Designing a minibinder against a halobacterial VapC ribonuclease

How can a small helical protein cover a nonpolar patch while accommodating the charges around it? That was the problem posed by this site on ribonuclease VapC from Halobacteria, where leucine, methionine, isoleucine and alanine lie among arginines, aspartates and glutamates. Burying hydrocarbon is generally favorable, whereas stripping water from a charge is costly unless a partner takes its place.

Target sequence: MILDSSYVFDLMDGERTAIDRGRELTDSGEVQWLPTPVVAEVYYGVTHTASEEERRQVQNALLGYPRVDVDEEIARTASRLLADADRDAGENSGVETNDAYIGAVAAILDEPVLTANPGDFETLGVPVGTY

Starting binder, 73 residues: SEKIDEAYDKMIKVLKENENTRGKLLIFPIFFSTVEDNLDKDLDELVDEVAEDYDMDEKVARELVEIIREALQ

Predicted complex (target, then binder):
């Protein structure tokens, strides 16, 4: 399972469906992958709103999630997914670059994206998980 | 179930009344799973292990563990 930023924020907000889904994934032994573009978005959001201590503790809690770094293969795949989506839309699909990176991780690992916003990932043609 | 929904309400309230709410909520699914798998353990031992493993105040860890155990009876 590839974790999107919206899922991680819903966990931090105490959303019950996000908590239940994370518990199911943990109990099944399914790997919960954290793409580094998601780390960037979460850390930006926490830095904007949290104390230094809470920011550090969120950073430490995120260490429990295995990472996927954006390498050249992921970057090329993200560009192809976004270019294909824009071409299919006839112009600009409205998909953000970070979503294209996250979608590329999902495509390369052959795993769905766990997100509250399935539309952008569906536009990229990658499978989505619900919560 | 209504028991589990009530347990979530209680636990989220406990976490929000204490520092580092977001960090604790990030690990909460893993924490819940760990407690669920160790319900047969001695309460004091489980609380001590959870408090240490999740860098949680012992009083907070005890409160959360007790809520989970009651909900899963």
């Amino acid at each position: 399972m590839i974790l999107d930023s919206s899922y991680v924020f819903d966990l931090m907000d105490g959303e019950r469906t996000a908590i239940d889904r994370g518990r199911e994934l943990t109990d099944s032994g399914e790997v919960q992958w954290l793409p580094t573009p998601v780390v960037a978005e979460v850390y930006y959001g926490v830095t904007h709103t949290a104390s230094e201590e809470e920011r550090r503790q969120v950073q430490n809690a995120l260490l429990g999630y295995p990472r996927v770094d954006v390498d050249e293969e992921i970057a090329r795949t993200a560009s192809r997914l976004l270019a294909d989506a824009d071409r299919d839309a006839g112009e600009n699909s409205g998909v953000e670059t970070n979503d294209a990176y996250i979608g590329a991780v999902a495509a390369i690992l052959d795993e769905p994206v766990l997100t509250a916003n399935p539309g952008d990932f569906e536009t990229l043609g990658v499978p989505v998980g619900t919560y | 179930s209504e028991k589990i929904d009530e347990a979530y309400d209680k636990m989220i309230k406990v976490l929000k009344e204490n520092e580092n709410t977001r960090g604790k909520l990030l690990i909460f699914p893993i924490f819940f799973s760990t407690v669920e798998d160790n319900l047969d353990k001695d309460l004091d031992e489980l609380v001590d292990e959870v408090a240490e493993d999740y860098d949680m105040d012992e009083k907070v860890a005890r409160e959360l563990v007790e809520i989970i155990r009651e909900a899963l009876q």

The starting binder faced the target mainly with its first two helices. All structures were computed, and every verdict on binding was predicted from a modeled interface rather than measured. Each variant was made from, and compared with, the best design so far, called the incumbent.

1. G23H, L26G, I27W and F32W, all in helix 2, together ranked worse than the starting design. Binder Leu26 had nestled among target Leu11, Met12, Ala61 and Leu62, Gly23 and Ile27 had faced target Ala61, and Phe32 had no steady partner. The variant could not be placed reliably. Removing the leucine side chain or adding bulk nearby could each have been responsible.

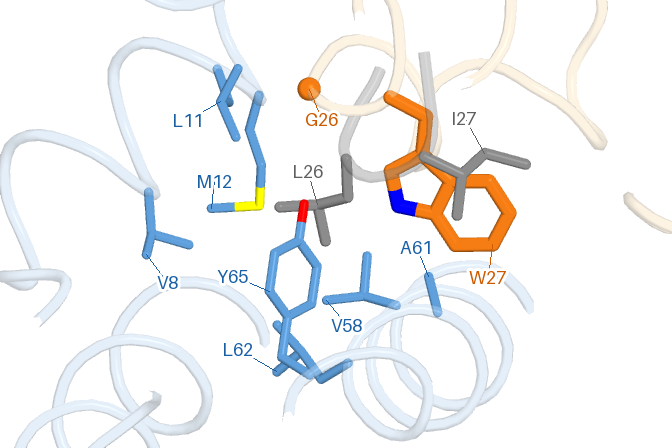
L26G and I27W overlaid on the earlier pose near target Leu11, Met12, Ala61 and Leu62, with old side chains gray, new ones orange and target residues blue. Only one of the repeated predictions is pictured each time, with dashes for its possible hydrogen bonds; the text follows the consensus of the predictions, so the two can differ.

2. P29A reduced predicted binding. In helix 2, the proline had rested against target Leu11 and Gly22, and with alanine the binder's position became uncertain. The compact ring may fit the shallow surface beside a glycine, or its backbone constraint may help shape the helix.

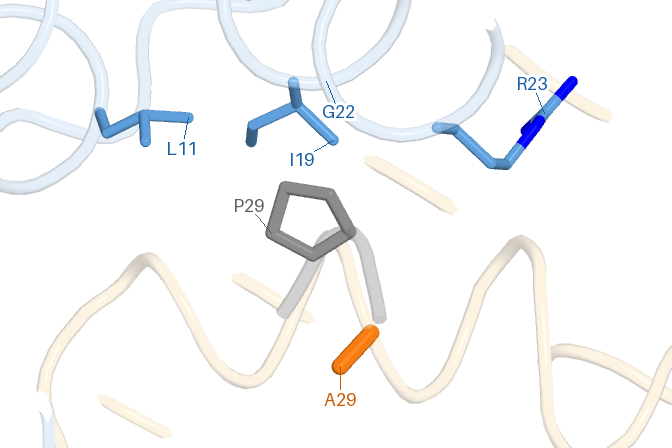
P29A overlaid on the earlier pose, with target Leu11, Ile19, Gly22 and Arg23.

3. The helix 2 replacement L25R scored below the incumbent. Leucine had covered target Met12 and Gly14, while arginine yielded no dependable complex. A plausible reason is the cost of bringing a charged group onto a largely nonpolar surface.

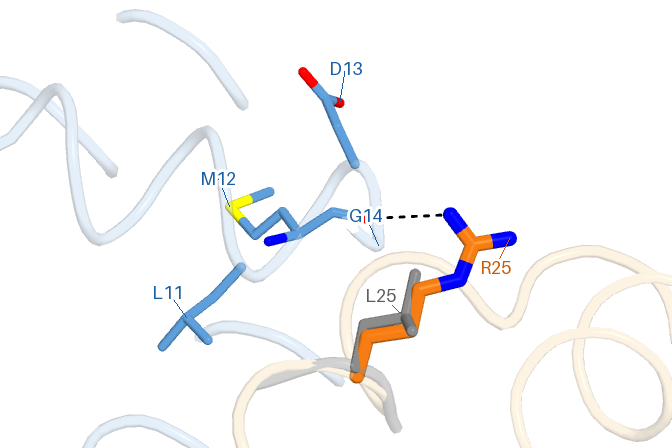
L25R beside target Leu11, Met12, Asp13 and Gly14.

4. L25F, at the same position, ranked better and became the incumbent. Phenylalanine kept the contacts with target Met12 and Gly14 and extended them to Asp13 and Ile19, while binder Lys16 also came against target Gly14. Taken with the arginine result, this suggested that the position rewards a broad nonpolar face, rather than size alone.

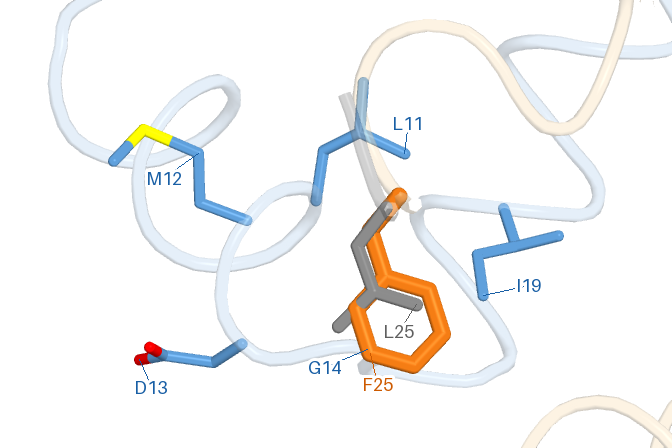
L25F with target Met12, Asp13, Gly14 and Ile19.

5. With G23V, the design ranked worse. This helix 2 glycine had only grazed target Gln57, Val58 and Ala61, and the valine variant had no well-defined placement. A residue with little contact can still matter: glycine probably allowed a close approach between helices that a branched side chain would obstruct.

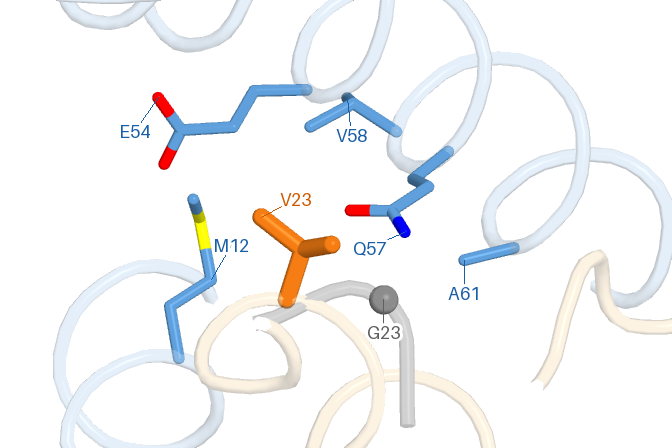
G23V facing target Gln57, Val58 and Ala61.

6. R22I, near the start of helix 2, scored below the incumbent. Isoleucine still touched target Met12 and Glu54 but could not reproduce arginine's salt bridge to Glu54. Elsewhere, binder Tyr8 lost contact with target Arg16, binder Asn20 parted from target Glu53, and binder Asp55 approached that like-charged glutamate. Position 22 appeared to need a positive tip as well as a hydrocarbon stem.

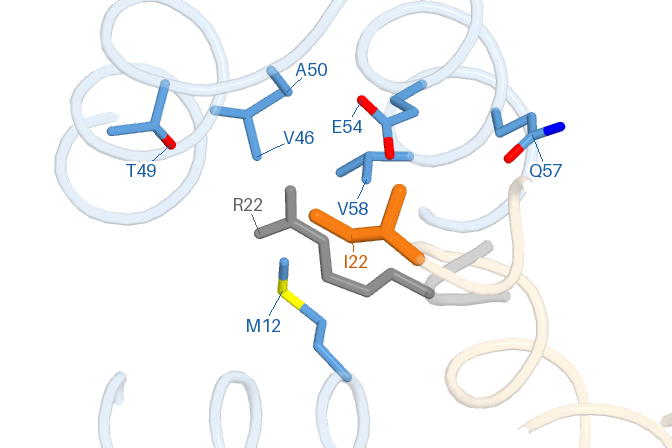
R22I among target Met12, Thr49, Glu54 and Val58.

7. Combining I4K, Y8A, R22N and L26A greatly reduced predicted binding. In helix 1, Ile4 had been marginal, but Tyr8 had lain against target Arg16, Ile19 and Arg23. In helix 2, the replacements removed Arg22's charge and most of the Leu26 side chain. No credible arrangement emerged, and with several contact residues cut back at once, the loss could not be assigned to any one.

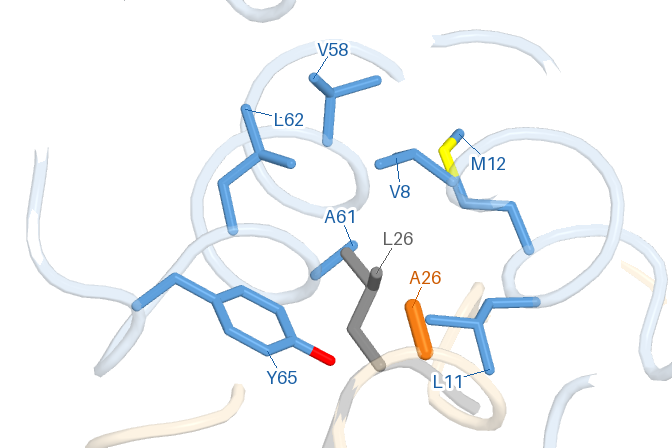
L26A surrounded by target Leu11, Met12, Val58, Ala61, Leu62 and Tyr65.

8. F28E ranked far worse. The helix 2 phenylalanine had leaned on target Ile19, and the glutamate variant could not be positioned with confidence. An isoleucine offers a carboxylate nothing in exchange for lost water, which may explain why changing a modest-looking contact cost so much.

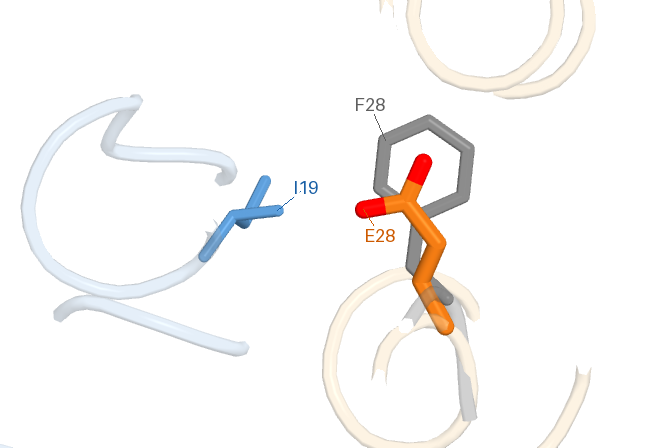
F28E next to target Ile19.

9. A variant carrying I12M, R22K, I30T and D55S scored far below the incumbent. Binder Ile12 had contacted target Arg16 and Ile19, and binder Arg22 had paired with target Glu54, whereas Ile30 and the loop residue Asp55 sat at the binder's fringe. The modeled complex was too uncertain to show which replacement mattered. Even fairly conservative changes can evidently be costly as a group.

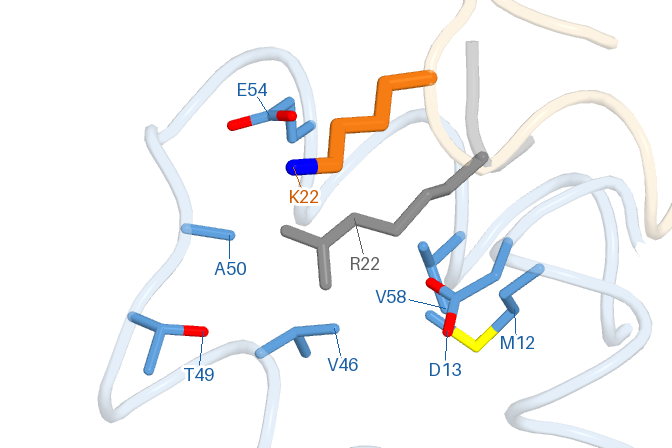
R22K near target Met12, Asp13 and Glu54.

10. F28Y was expected to make a much weaker binder. Only a hydroxyl was added to the ring that had met target Ile19, yet no reliable binding mode remained. Since glutamate also fared badly, position 28 may sit in a snug environment that tolerates polar groups poorly, although the contact alone did not explain the size of the loss.

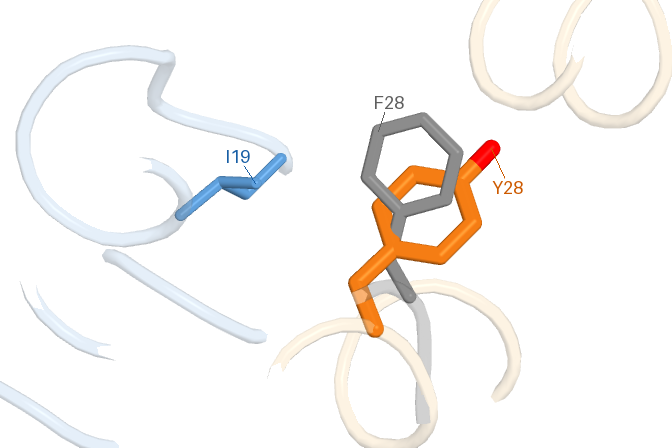
F28Y next to target Ile19.

11. On its own, Y8A ranked far worse. Tyrosine had spanned target Arg16, Ile19 and Arg23 and hydrogen-bonded to Arg23; with alanine, the binder's placement was unresolved. A methyl group was presumably too small to support helix 1 against this surface. The same replacement could have contributed to the loss in variant 7.

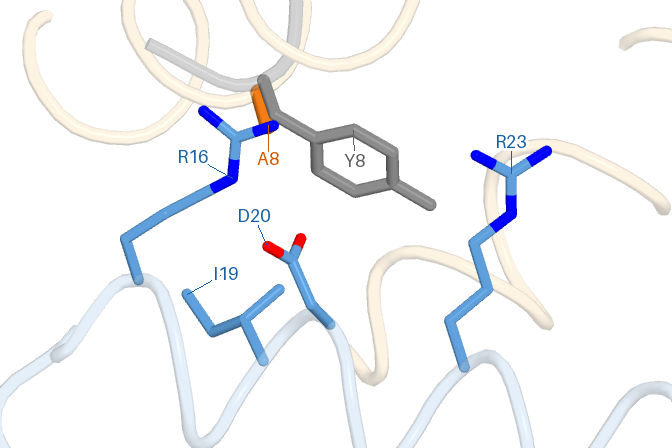
Y8A overlaid on the earlier pose, with target Arg16, Ile19, Asp20 and Arg23.

12. After K16A, F28R, P29N and D55G, predicted binding fell sharply. Binder Lys16 had touched target Gly14, binder Phe28 target Ile19, and binder Pro29 target Gly22 and Arg23, while Asp55 had been peripheral. No new contacts could be trusted. Polar residues at 28 and 29 were reasonable suspects, given the earlier losses there, but neither replacement was isolated.

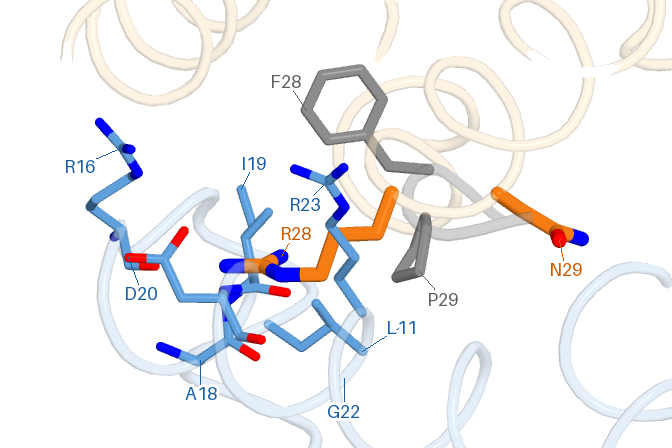
P29N and F28R overlaid on the earlier pose, with target Leu11, Ile19, Gly22 and Arg23.

13. Y8V ranked far better and joined L25F in the incumbent. Valine stayed against target Arg16 and Arg23 but gave up the Ile19 contact and the hydrogen bond. Binder Lys16, Asn20 and Leu26 also lost packing against target Gly14, Glu53 and Leu11, respectively, so these changes did not explain the gain. One reading that also fits the alanine result is that valine filled enough space while letting the helix settle more comfortably than tyrosine did.

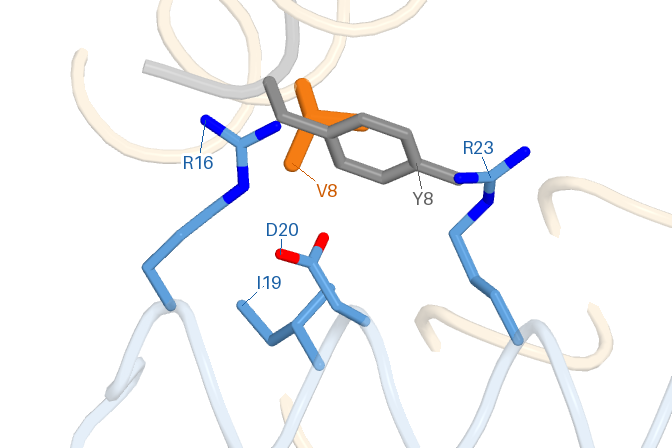
Y8V with target Arg16, Ile19, Asp20 and Arg23.

14. R22K alone left predicted binding essentially unchanged and was not kept. Lysine preserved contact with target Met12 and Glu54, including a backbone hydrogen bond to the latter. Its salt bridge went to target Asp13 instead of Glu54, and arginine's hydrogen bonds to target Thr49 disappeared. Binder Asn20 and Leu26 regained their lost packing, while binder Asp55 lost a salt bridge to target Arg56. Either positive residue seemed to suit this acidic neighborhood.

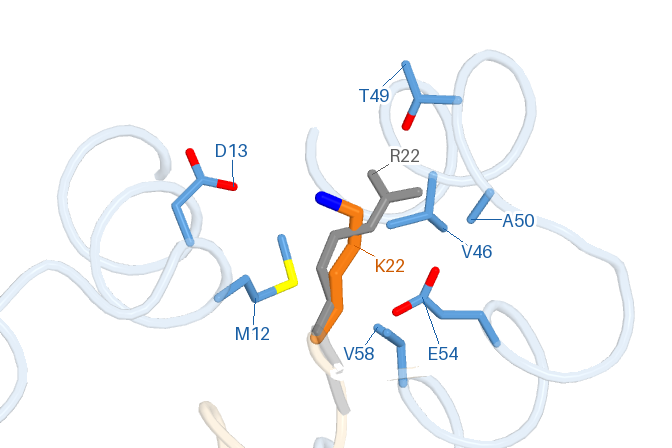
R22K among target Met12, Asp13, Thr49 and Glu54.

15. The set K16M, N20S, L26F and P29G scored far below the incumbent. Binder Lys16 had made little contact, but the loop residue Asn20 had hydrogen-bonded to target Ser51 and Glu53, and binder Leu26 and Pro29 had covered the nonpolar patch. The variant lacked a convincing bound structure. Crowding at 26, a looser backbone at 29 and shorter reach at 20 were all possible causes.

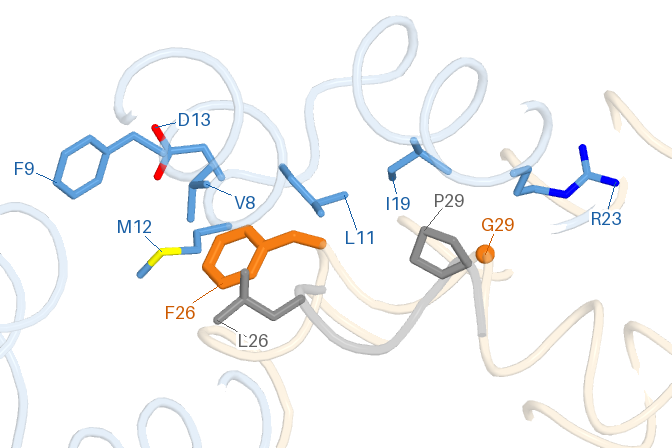
L26F and P29G overlaid on the earlier pose, with target Leu11, Met12, Ile19 and Arg23.

16. N20Y, F32Y, E36R and D55E together ranked worse. Binder Arg36 turned a like-charge encounter with target Asp27 into a salt bridge, and positions 32 and 55 kept their target partners, Arg23 and Arg56. However, binder Tyr20 made no steady contact where asparagine had bonded to target Ser51 and Glu53, and neighboring binder Thr21 traded its backbone hydrogen bond to target Glu54 for other contacts. Disruption around the loop may have outweighed the new charge pair.

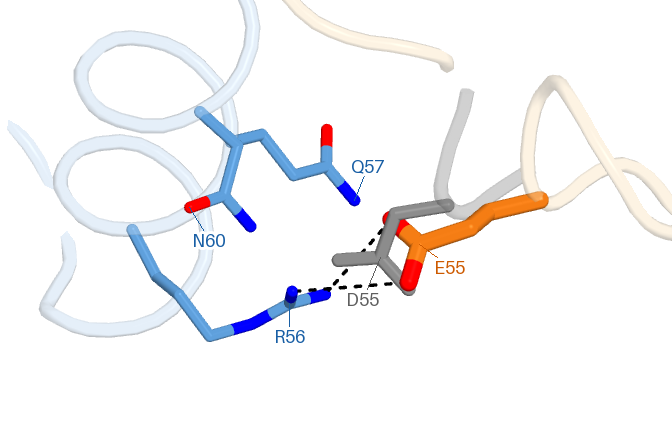
D55E beside target Arg56, Gln57 and Asn60.

17. With I12L, N20H, T21K and S33R, a much weaker binder was predicted. Binder Ile12 had fitted against target Arg16 and Ile19, binder Asn20 and Thr21 had supplied hydrogen bonds, and Ser33 had merely brushed target Thr26 and Asp27. The variant's orientation was uncertain. Positions 12 and 20 had both appeared in earlier losing combinations, which hinted at their importance without establishing it.

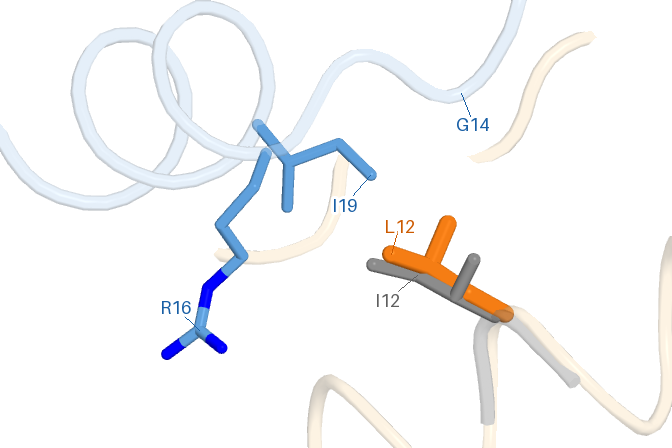
I12L overlaid on the earlier pose, with target Gly14, Arg16 and Ile19.

18. K24Y, in helix 2, scored about level with the incumbent, which stayed in place. Lysine had scarcely reached target Gln57, whereas tyrosine lay against it and formed a hydrogen bond. Binder Asp55 also gained a hydrogen bond to target Asn60. Such bonds at an interface's edge may add little because water can satisfy the same groups.

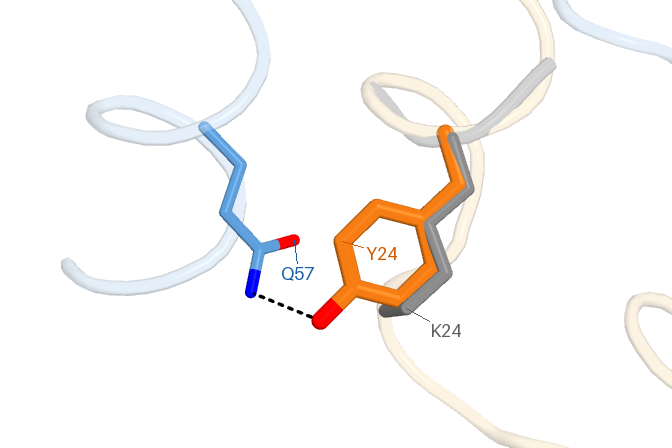
K24Y beside target Gln57.

19. R22K, K24Y, I27Q and I30K together improved predicted binding, and all were kept. Binder Lys22 again paired with target Asp13, Tyr24 this time only skimmed target Gln57, and Gln27 retained isoleucine's contact with target Ala61. Binder Lys30 hydrogen-bonded to the backbone of target Gly64, where isoleucine had only been near target Thr26. Because R22K and K24Y were each neutral alone, the gain plausibly came from I27Q, I30K or the combination.

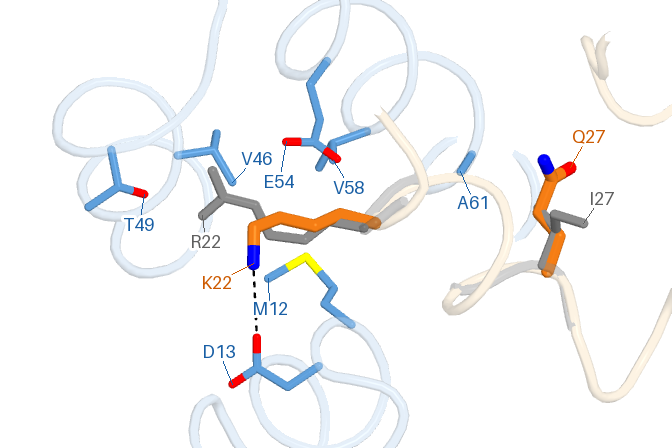
R22K and I27Q with target Met12, Asp13, Glu54 and Ala61.

Variant 19 was the best design overall. Carrying Y8V, R22K, K24Y, L25F, I27Q and I30K, it ranked far better than the start, and its interface was predicted with confidence.

Final sequence: SEKIDEAVDKMIKVLKENENTKGYFLQFPKFFSTVEDNLDKDLDELVDEVAEDYDMDEKVARELVEIIREALQ

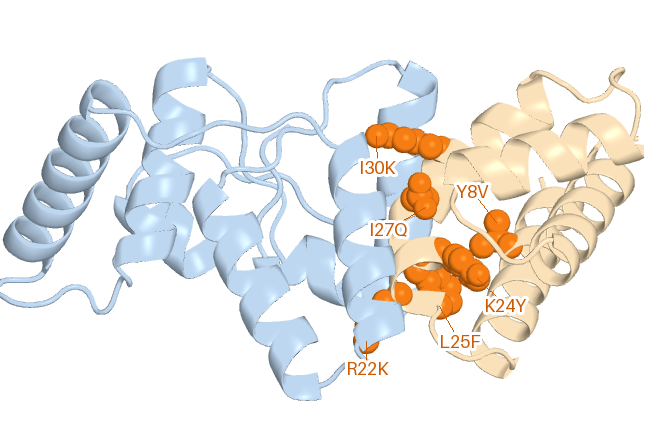
The whole final complex, with the target pale blue, the binder pale orange and side chains that differ from the start as orange spheres.

The predictions favored a closely fitted nonpolar center on binder helix 2: Phe25 across target Met12, Gly14 and Ile19, Phe28 against target Ile19, and Pro29 by target Leu11 and Gly22, with glycine left at 23. Binder Leu26 sat among target Met12, Val58, Ala61 and Leu62, although its replacements were tested only in combinations. On helix 1, valine was strongly preferred at 8 over tyrosine or alanine. Binder Ile12 covered target Ile19, and binder Asp5 and Asp9 paired with target Arg16.

Around that center, the predictions favored a long positive side chain, arginine or lysine, at 22 near target Asp13 and Glu54. With less direct support, they favored asparagine at 20 for target Ser51 and Glu53, and lysine at 30 for the backbone of target Gly64. They argued against arginine at 25, charged or hydroxyl-bearing residues at 28, added bulk at 23, a purely nonpolar residue at 22, alanine at 8 and loss of the proline at 29.